Scientist: The target is the ribosomal silencing factor RsfS from Gammaproteobacteria: MNTLNFIIEKLDDLKAMDILHLDVRGKSPITDDMVICTGTSNRHVSSMAQKLIDECKKSGIETFGEEGKATADWVVVDFGQVIVHLMQQDSREMYQLEKLWA

The starting nanobody, numbered sequentially along its chain, is: EVQLQASGGGFVQPGGSLRLSCAASGSTSLPIYVGWFRQAPGKEREFVSAIFVAPGDLSYYADSVKGRFTISRDNSKNTVYLQMNSLRAEDTATYYCAPPNGGIYPGEDGYWGQGTQVTVSS

A model of the two together, with the target as the first chain:
Amino acid sequence: MNTLNFIIEKLDDLKAMDILHLDVRGKSPITDDMVICTGTSNRHVSSMAQKLIDECKKSGIETFGEEGKATADWVVVDFGQVIVHLMQQDSREMYQLEKLWA
Amino acid sequence: EVQLQASGGGFVQPGGSLRLSCAASGSTSLPIYVGWFRQAPGKEREFVSAIFVAPGDLSYYADSVKGRFTISRDNSKNTVYLQMNSLRAEDTATYYCAPPNGGIYPGEDGYWGQGTQVTVSS
Repeated sequence: MNTLNFIIEKLDDLKAMDILHLDVRGKSPITDDMVICTGTSNRHVSSMAQKLIDECKKSGIETFGEEGKATADWVVVDFGQVIVHLMQQDSREMYQLEKLWA
Repeated sequence: EVQLQASGGGFVQPGGSLRLSCAASGSTSLPIYVGWFRQAPGKEREFVSAIFVAPGDLSYYADSVKGRFTISRDNSKNTVYLQMNSLRAEDTATYYCAPPNGGIYPGEDGYWGQGTQVTVSS
């Protein structure tokens, strides 16, 4: 199972909502794939981020960066070729990240 | 539409420092993503650094500049900065800042603006 599919499967296991994958190869210089999903609360977003990092580490997938966990309205996790955005609904609606690469 | 203006270039000796600025103009705030790119004569435009407007501001760097360049932002001034330290001759280029659409599609005129020239020579 490739890194992207592993990450999406784990997010689904963690009850992430509205999981969206954006293929940004050729559109973004910093990654190949972006995954955006929604959590129900600050605690859910923070918990998903930590558990995803832990599961990826167990599977040999290195984490290169993580931001936003203290407030957890929007957490970004950088796995290199995949960047994951875990957001509460209001942050997701405000920033509409998927439109930046449409 | 967001318009970004790069400035702050100049002439500097090897080992010196410069700080570039990328300012948003008009009635809009900085875009959620700002990338720095550079192009030396006869070479393709290359990625230098990027910052996401996110909790804690997530920053990225090309391997060639890691440890020497620092990207940051000041929301009160609608400006992104690129602090360039320990400059080398190979850093000589025209530097551009761009939002996502402008920074991803090389060869698209008008999205890159005029850029700012950085020249590193003894």

Colleague: All structures and binding changes here are computed, not measured, and reflect how a structure prediction model judges each variant's interface.

Scientist: What does I32W+I104S, in the binder's CDR1 and CDR3, do?

Colleague: Computed binding goes down from the starting design, which is our first reference. One isoleucine becomes a bulky aromatic and the other a small polar residue. Neither design has a reliable placement on the target, so contacts cannot explain the drop.

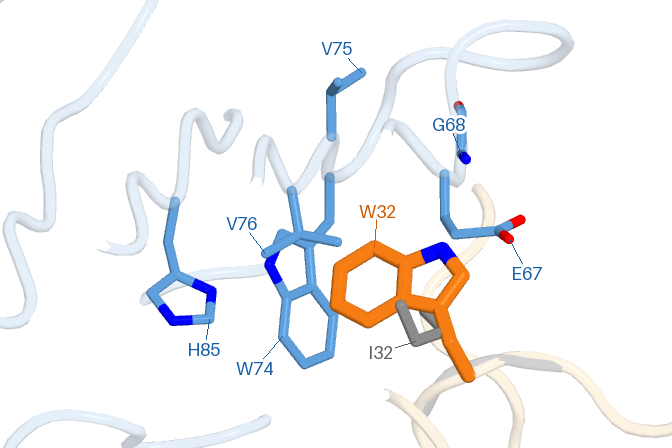
I32W near target E67, W74 and V76, with the old binder laid onto the new pose, the old side chain gray, the new one orange and target residues blue. These views use one predicted model apiece and draw its polar contacts as dashes; the text follows the consensus of the predictions, so the two can differ.

Scientist: And F52L+Y105F, in CDR2 and CDR3?

Colleague: Computed binding is essentially unchanged, so the reference stays. The mutant loses a ring at 52 and a hydroxyl at 105. Its position on the target is still uncertain, so this says little about either residue.

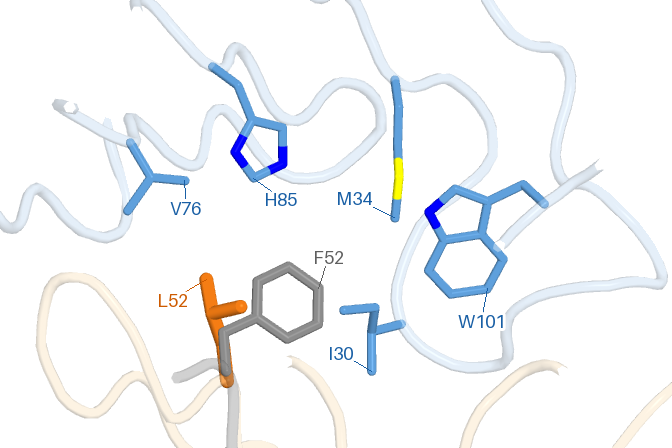
F52L with target I30, M34, V76, H85 and W101.

Scientist: What about I32F+D57P, in CDR1 and CDR2?

Colleague: That is predicted to stabilize the complex, and it becomes the reference. There is now a credible pose, with binder F32 against target W74, Y95, L97 and L100, an aromatic and aliphatic patch that suits a nonpolar ring. Binder P57 just grazes target E67. Removing the aspartate may relieve repulsion from that glutamate, and proline may steady the loop, but either mutation could be responsible.

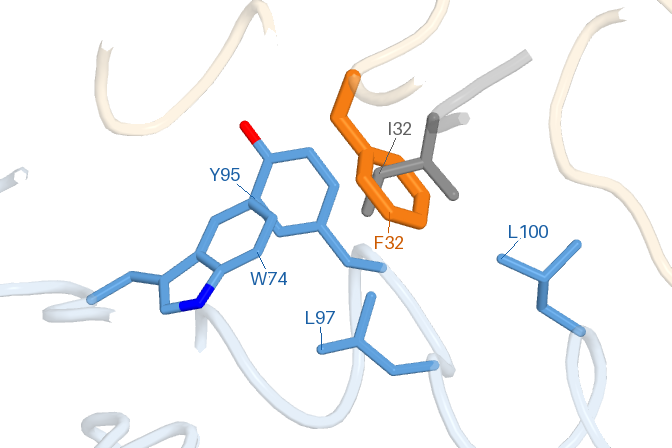
I32F with target W74, Y95, L97 and L100.

Scientist: How does Y33R, in CDR1, compare with that?

Colleague: Computed binding goes down sharply. In the reference, binder Y33 rests against target I30 and W101, whereas the mutant has no dependable pose. A flexible, charged arginine is probably a poor substitute for a ring beside those hydrophobic side chains.

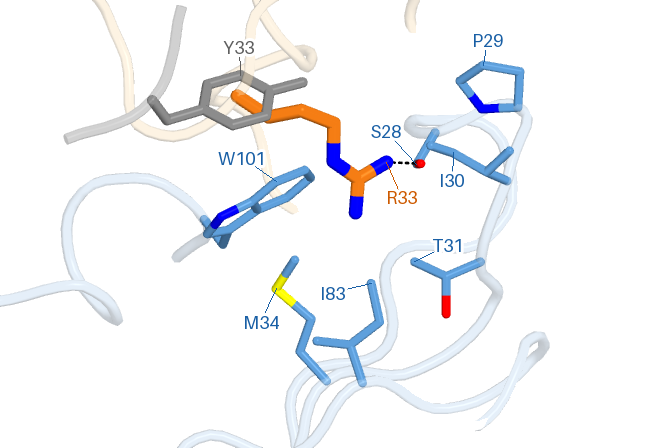
Y33R with target P29, I30, M34, I83 and W101.

Scientist: Suppose CDR2 takes P55L+L58M.

Colleague: The pair is predicted to destabilize the complex. Binder P55 sits against target E67, G68, W74 and V76, and binder L58 lies along target G65, E67 and V76, mostly strand residues. The mutant cannot be placed with confidence. Both replacements are nonpolar, so shape or loop geometry may matter here, though their effects cannot be separated.

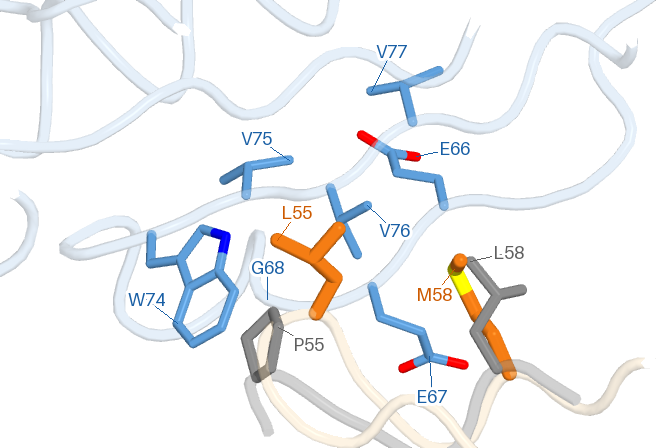
P55L+L58M laid onto the reference pose, with target E67, G68, W74 and V76.

Scientist: What happens with F32M+G56P, in CDR1 and CDR2?

Colleague: Computed binding goes far down. Binder F32 meets target W74, Y95, L97 and L100, while G56 only brushes target E67, and the mutant loses that defined arrangement. Methionine is still hydrophobic. Proline, however, forbids many backbone angles open to glycine, and here it makes three prolines in a row. That could distort CDR2, but neither mutation is isolated.

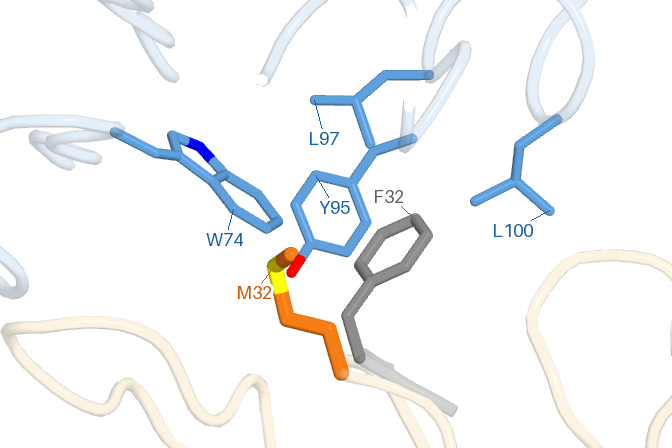
F32M laid onto the reference pose, with target W74, Y95, L97 and L100.

Scientist: And P57K+P100Y, in CDR2 and CDR3?

Colleague: It is predicted to destabilize the complex severely, and the pose becomes uncertain. Binder P57 makes only slight contact with target E67, as does binder P100 with target L100. Lysine could in principle pair with the glutamate, but no benefit shows. Such light contacts hardly explain the loss, so the prolines may be shaping their loops.

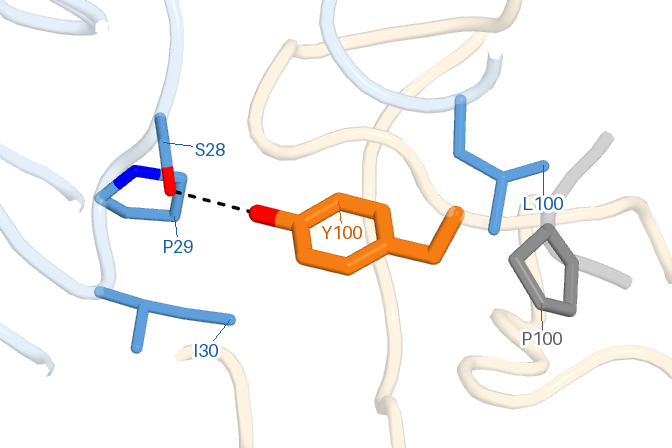
P100Y with target S28, P29, I30 and L100.

Scientist: What does P55G do on its own?

Colleague: Computed binding goes down steeply, leaving no trustworthy pose. Glycine removes the ring that fits against target E67, G68, W74 and V76, and it frees the backbone as well. This single mutation shows that binder P55 matters to the prediction, probably for both its surface and its stiffness.

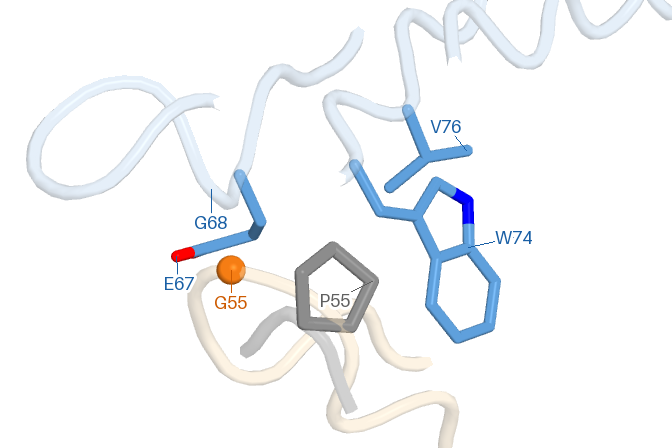
P55G laid onto the reference pose, with target E67, G68, W74 and V76.

Scientist: How about Y33K+P100Y, in CDR1 and CDR3?

Colleague: The mutant is predicted to destabilize the complex greatly. It gives up the ring of binder Y33 against target I30 and W101, along with the light touch of binder P100 on target L100, and its placement is unclear. Lysine echoes the arginine result at 33, but the tyrosine at 100 may contribute too.

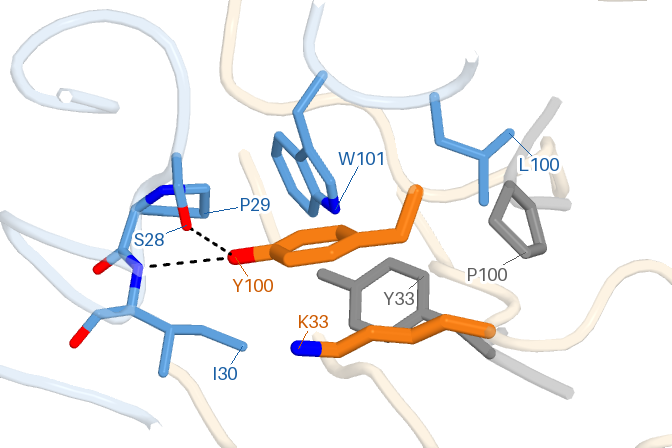
Y33K+P100Y with target P29, I30, L100 and W101.

Scientist: And P100T alone?

Colleague: Computed binding goes down, and the pose is again unreliable. Threonine is close to proline in size but is polar and leaves the backbone freer. Since binder P100 scarcely reaches target L100, I infer that its value lies partly in setting the shape of CDR3.

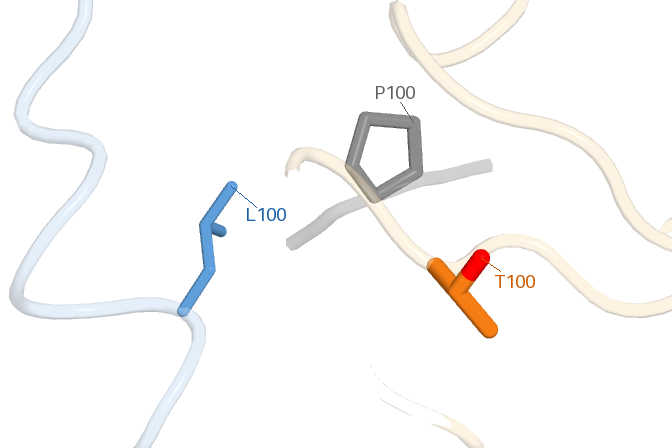
P100T with target L100.

Scientist: What comes of P57R+G102P, in CDR2 and CDR3?

Colleague: Together they are predicted to destabilize the complex, with no clear pose remaining. Binder P57 only skims target E67, and G102 has no consistent contact, so lost contacts explain little. Moving prolines around may reshape both loops. As with lysine, a positive charge at 57 shows no benefit, though it is again paired with another mutation.

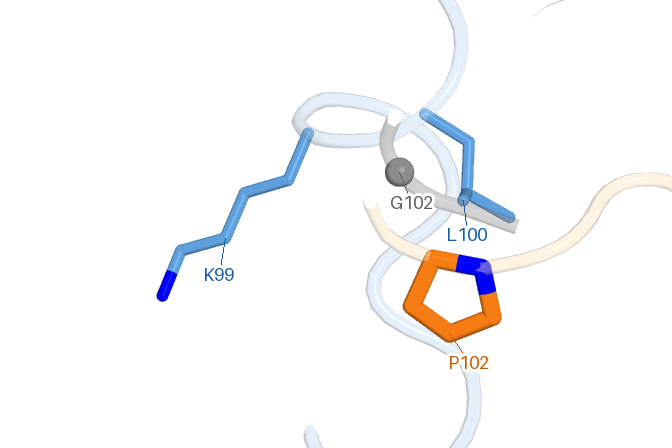
G102P with target K99 and L100.

Scientist: And A54R+P106Y, also in CDR2 and CDR3?

Colleague: Computed binding goes up strongly, making this the reference. Binder A54 has only marginal contact with target W74, while the longer R54 reaches target Y95. Arginine's aliphatic stem and flat charged tip both suit an aromatic neighbor. Position 106 has no persistent target contact before or after, but it could act through the conformation of CDR3, so the credit stays with the pair.

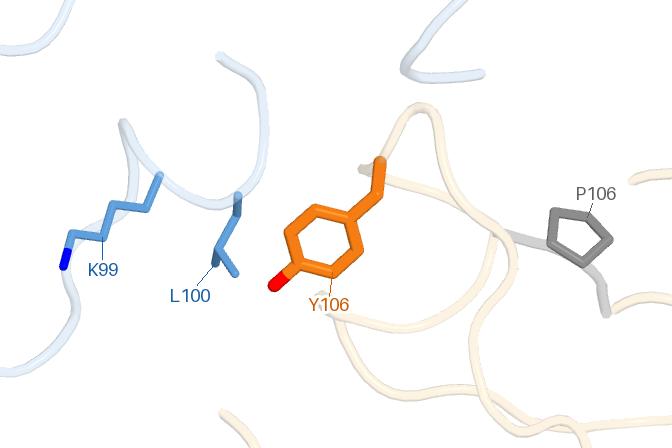
P106Y with target K99 and L100, the old binder laid onto the new pose.

Scientist: Back in CDR1, what does F32T do?

Colleague: It is predicted to stabilize the complex, and it is carried forward. In the reference, binder F32 contacts target W74, Y95, L97, L100 and W101, and T32 keeps only W74 and Y95. Meanwhile, binder F52 gains target I83, and binder R54 gains target W74. The smaller side chain may let CDR2 settle closer. A residue with more contacts of its own is not necessarily better for the whole interface.

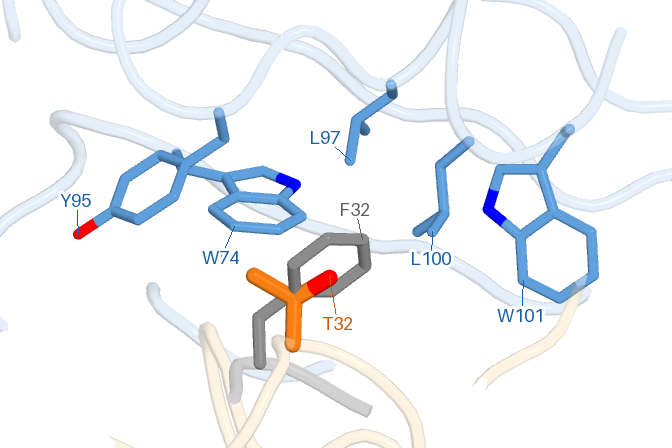
F32T with target W74, Y95, L97, L100 and W101.

Scientist: What about P55I+P100G, in CDR2 and CDR3?

Colleague: Computed binding goes down heavily, and the pose is no longer well defined. Binder P55 nestles against target E67, G68, W74 and V76, and binder P100 by now rests firmly on target L100 and W101. Replacing both probably costs fit and loop rigidity together. That agrees with the earlier single mutations at these positions, though each one's share is unknown.

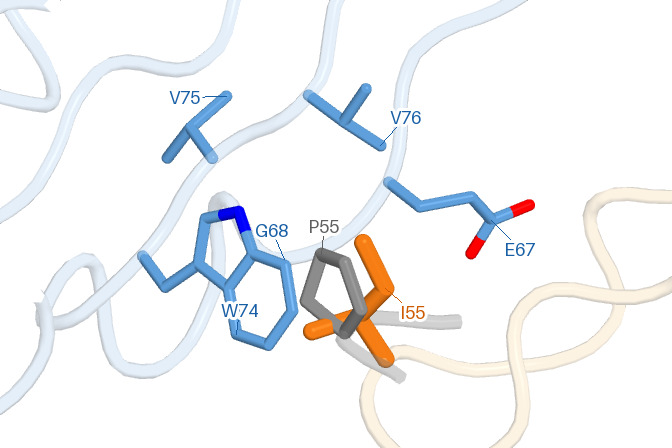
P55I with target E67, G68, W74, V75 and V76.

Scientist: And N101P, in CDR3?

Colleague: That is predicted to destabilize the complex badly. Binder N101 only lightly touches target K99 and L100, yet the mutant has no convincing pose. Proline removes a backbone hydrogen-bond donor and extends the binder's P99 and P100 into a stiff run, which may bend CDR3 out of position.

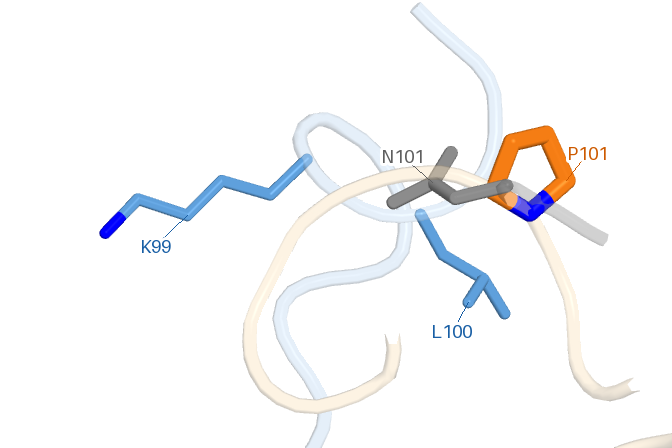
N101P laid onto the reference pose, with target K99 and L100.

Scientist: How does Y33I fare?

Colleague: Computed binding goes down. Binder Y33 spans target I30 and W101, while isoleucine keeps only W101. Binder T32 picks up target L97, but that does not compensate. A nonpolar residue preserves a pose here, unlike arginine earlier, yet it seems to take the broad ring to reach both partners.

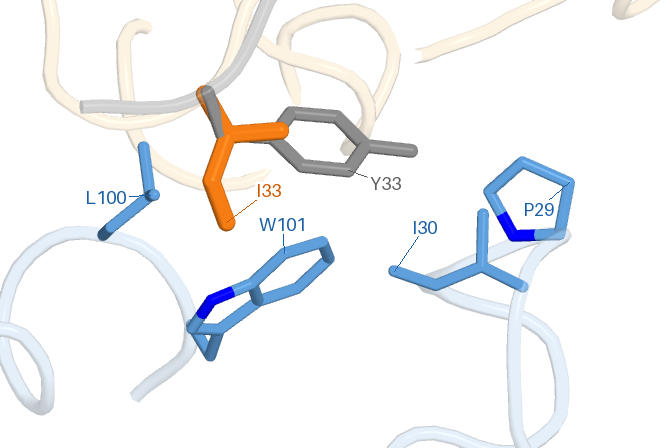
Y33I with target P29, I30, L100 and W101.

Scientist: What does F52L+P100T do?

Colleague: It is predicted to destabilize the complex. Binder F52 contacts target I30, I83 and H85, whereas L52 meets target V76 instead. Binder T100 loses the proline's hold on target L100 and W101. Elsewhere, binder T32 trades target Y95 for L97, binder P57 leaves target E67, and binder Y60 no longer lies against target D78, suggesting that the whole interface shifts. P100T was unfavorable alone in an earlier reference, so the leucine's own cost is uncertain.

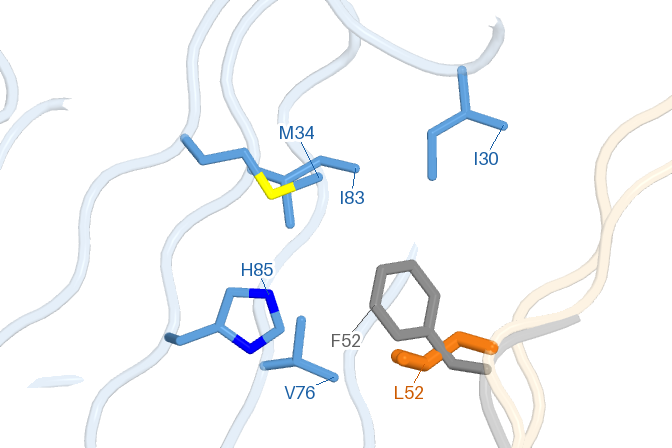
F52L with target I30, M34, V76, I83 and H85.

Scientist: Which design is best overall?

Colleague: The one carrying I32T+A54R+D57P+P106Y relative to the start. Its computed binding is far higher, and its interface is predicted with confidence. Its sequence is: EVQLQASGGGFVQPGGSLRLSCAASGSTSLPTYVGWFRQAPGKEREFVSAIFVRPGPLSYYADSVKGRFTISRDNSKNTVYLQMNSLRAEDTATYYCAPPNGGIYYGEDGYWGQGTQVTVSS

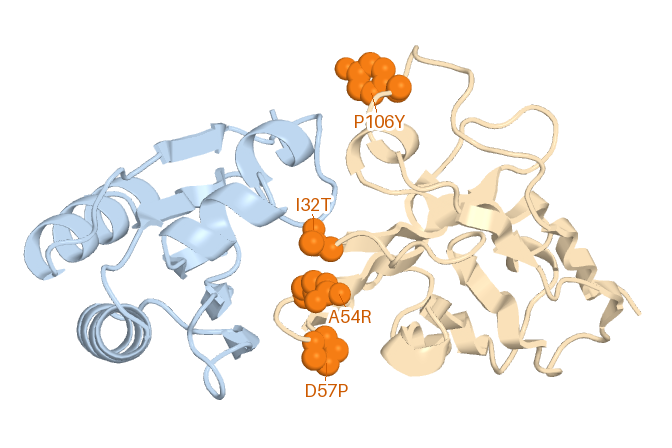
The final complex, with the target pale blue, the binder pale orange and the side chains that differ from the start as orange spheres.

Scientist: So what does this target want from a binder?

Colleague: The predictions favor aromatic rings around the target's I30 loop. Binder Y33 bridges target I30 and W101, and binder F52 covers target I30, I83 and H85. The binder's framework joins in, with F47 against target P29 and I30, and Y60 against target I30 and hydrogen-bonded to target D78. Those framework residues were never varied, so only the structure supports them.

Beside target W74 and Y95, the predictions favor a compact threonine at binder 32 and a long arginine at 54. Along the target's strands, they favor binder P55 against W74 and V76, supported by P57 and L58. In CDR3, binder P100 covers target L100 and W101, and binder I104 reaches target K27. The evidence for R54, P57, L58, I104 and Y106 comes only from paired mutations.

They disfavor a positive charge or a smaller aliphatic residue at binder 33, replacing P55 or P100, and a proline at 101. Prolines at 56 and 102 also appear only in unfavorable pairs. Overall, the predictions favor broad nonpolar contact from loops that keep their shape, with a side chain at 32 small enough to let its neighbors reach the target.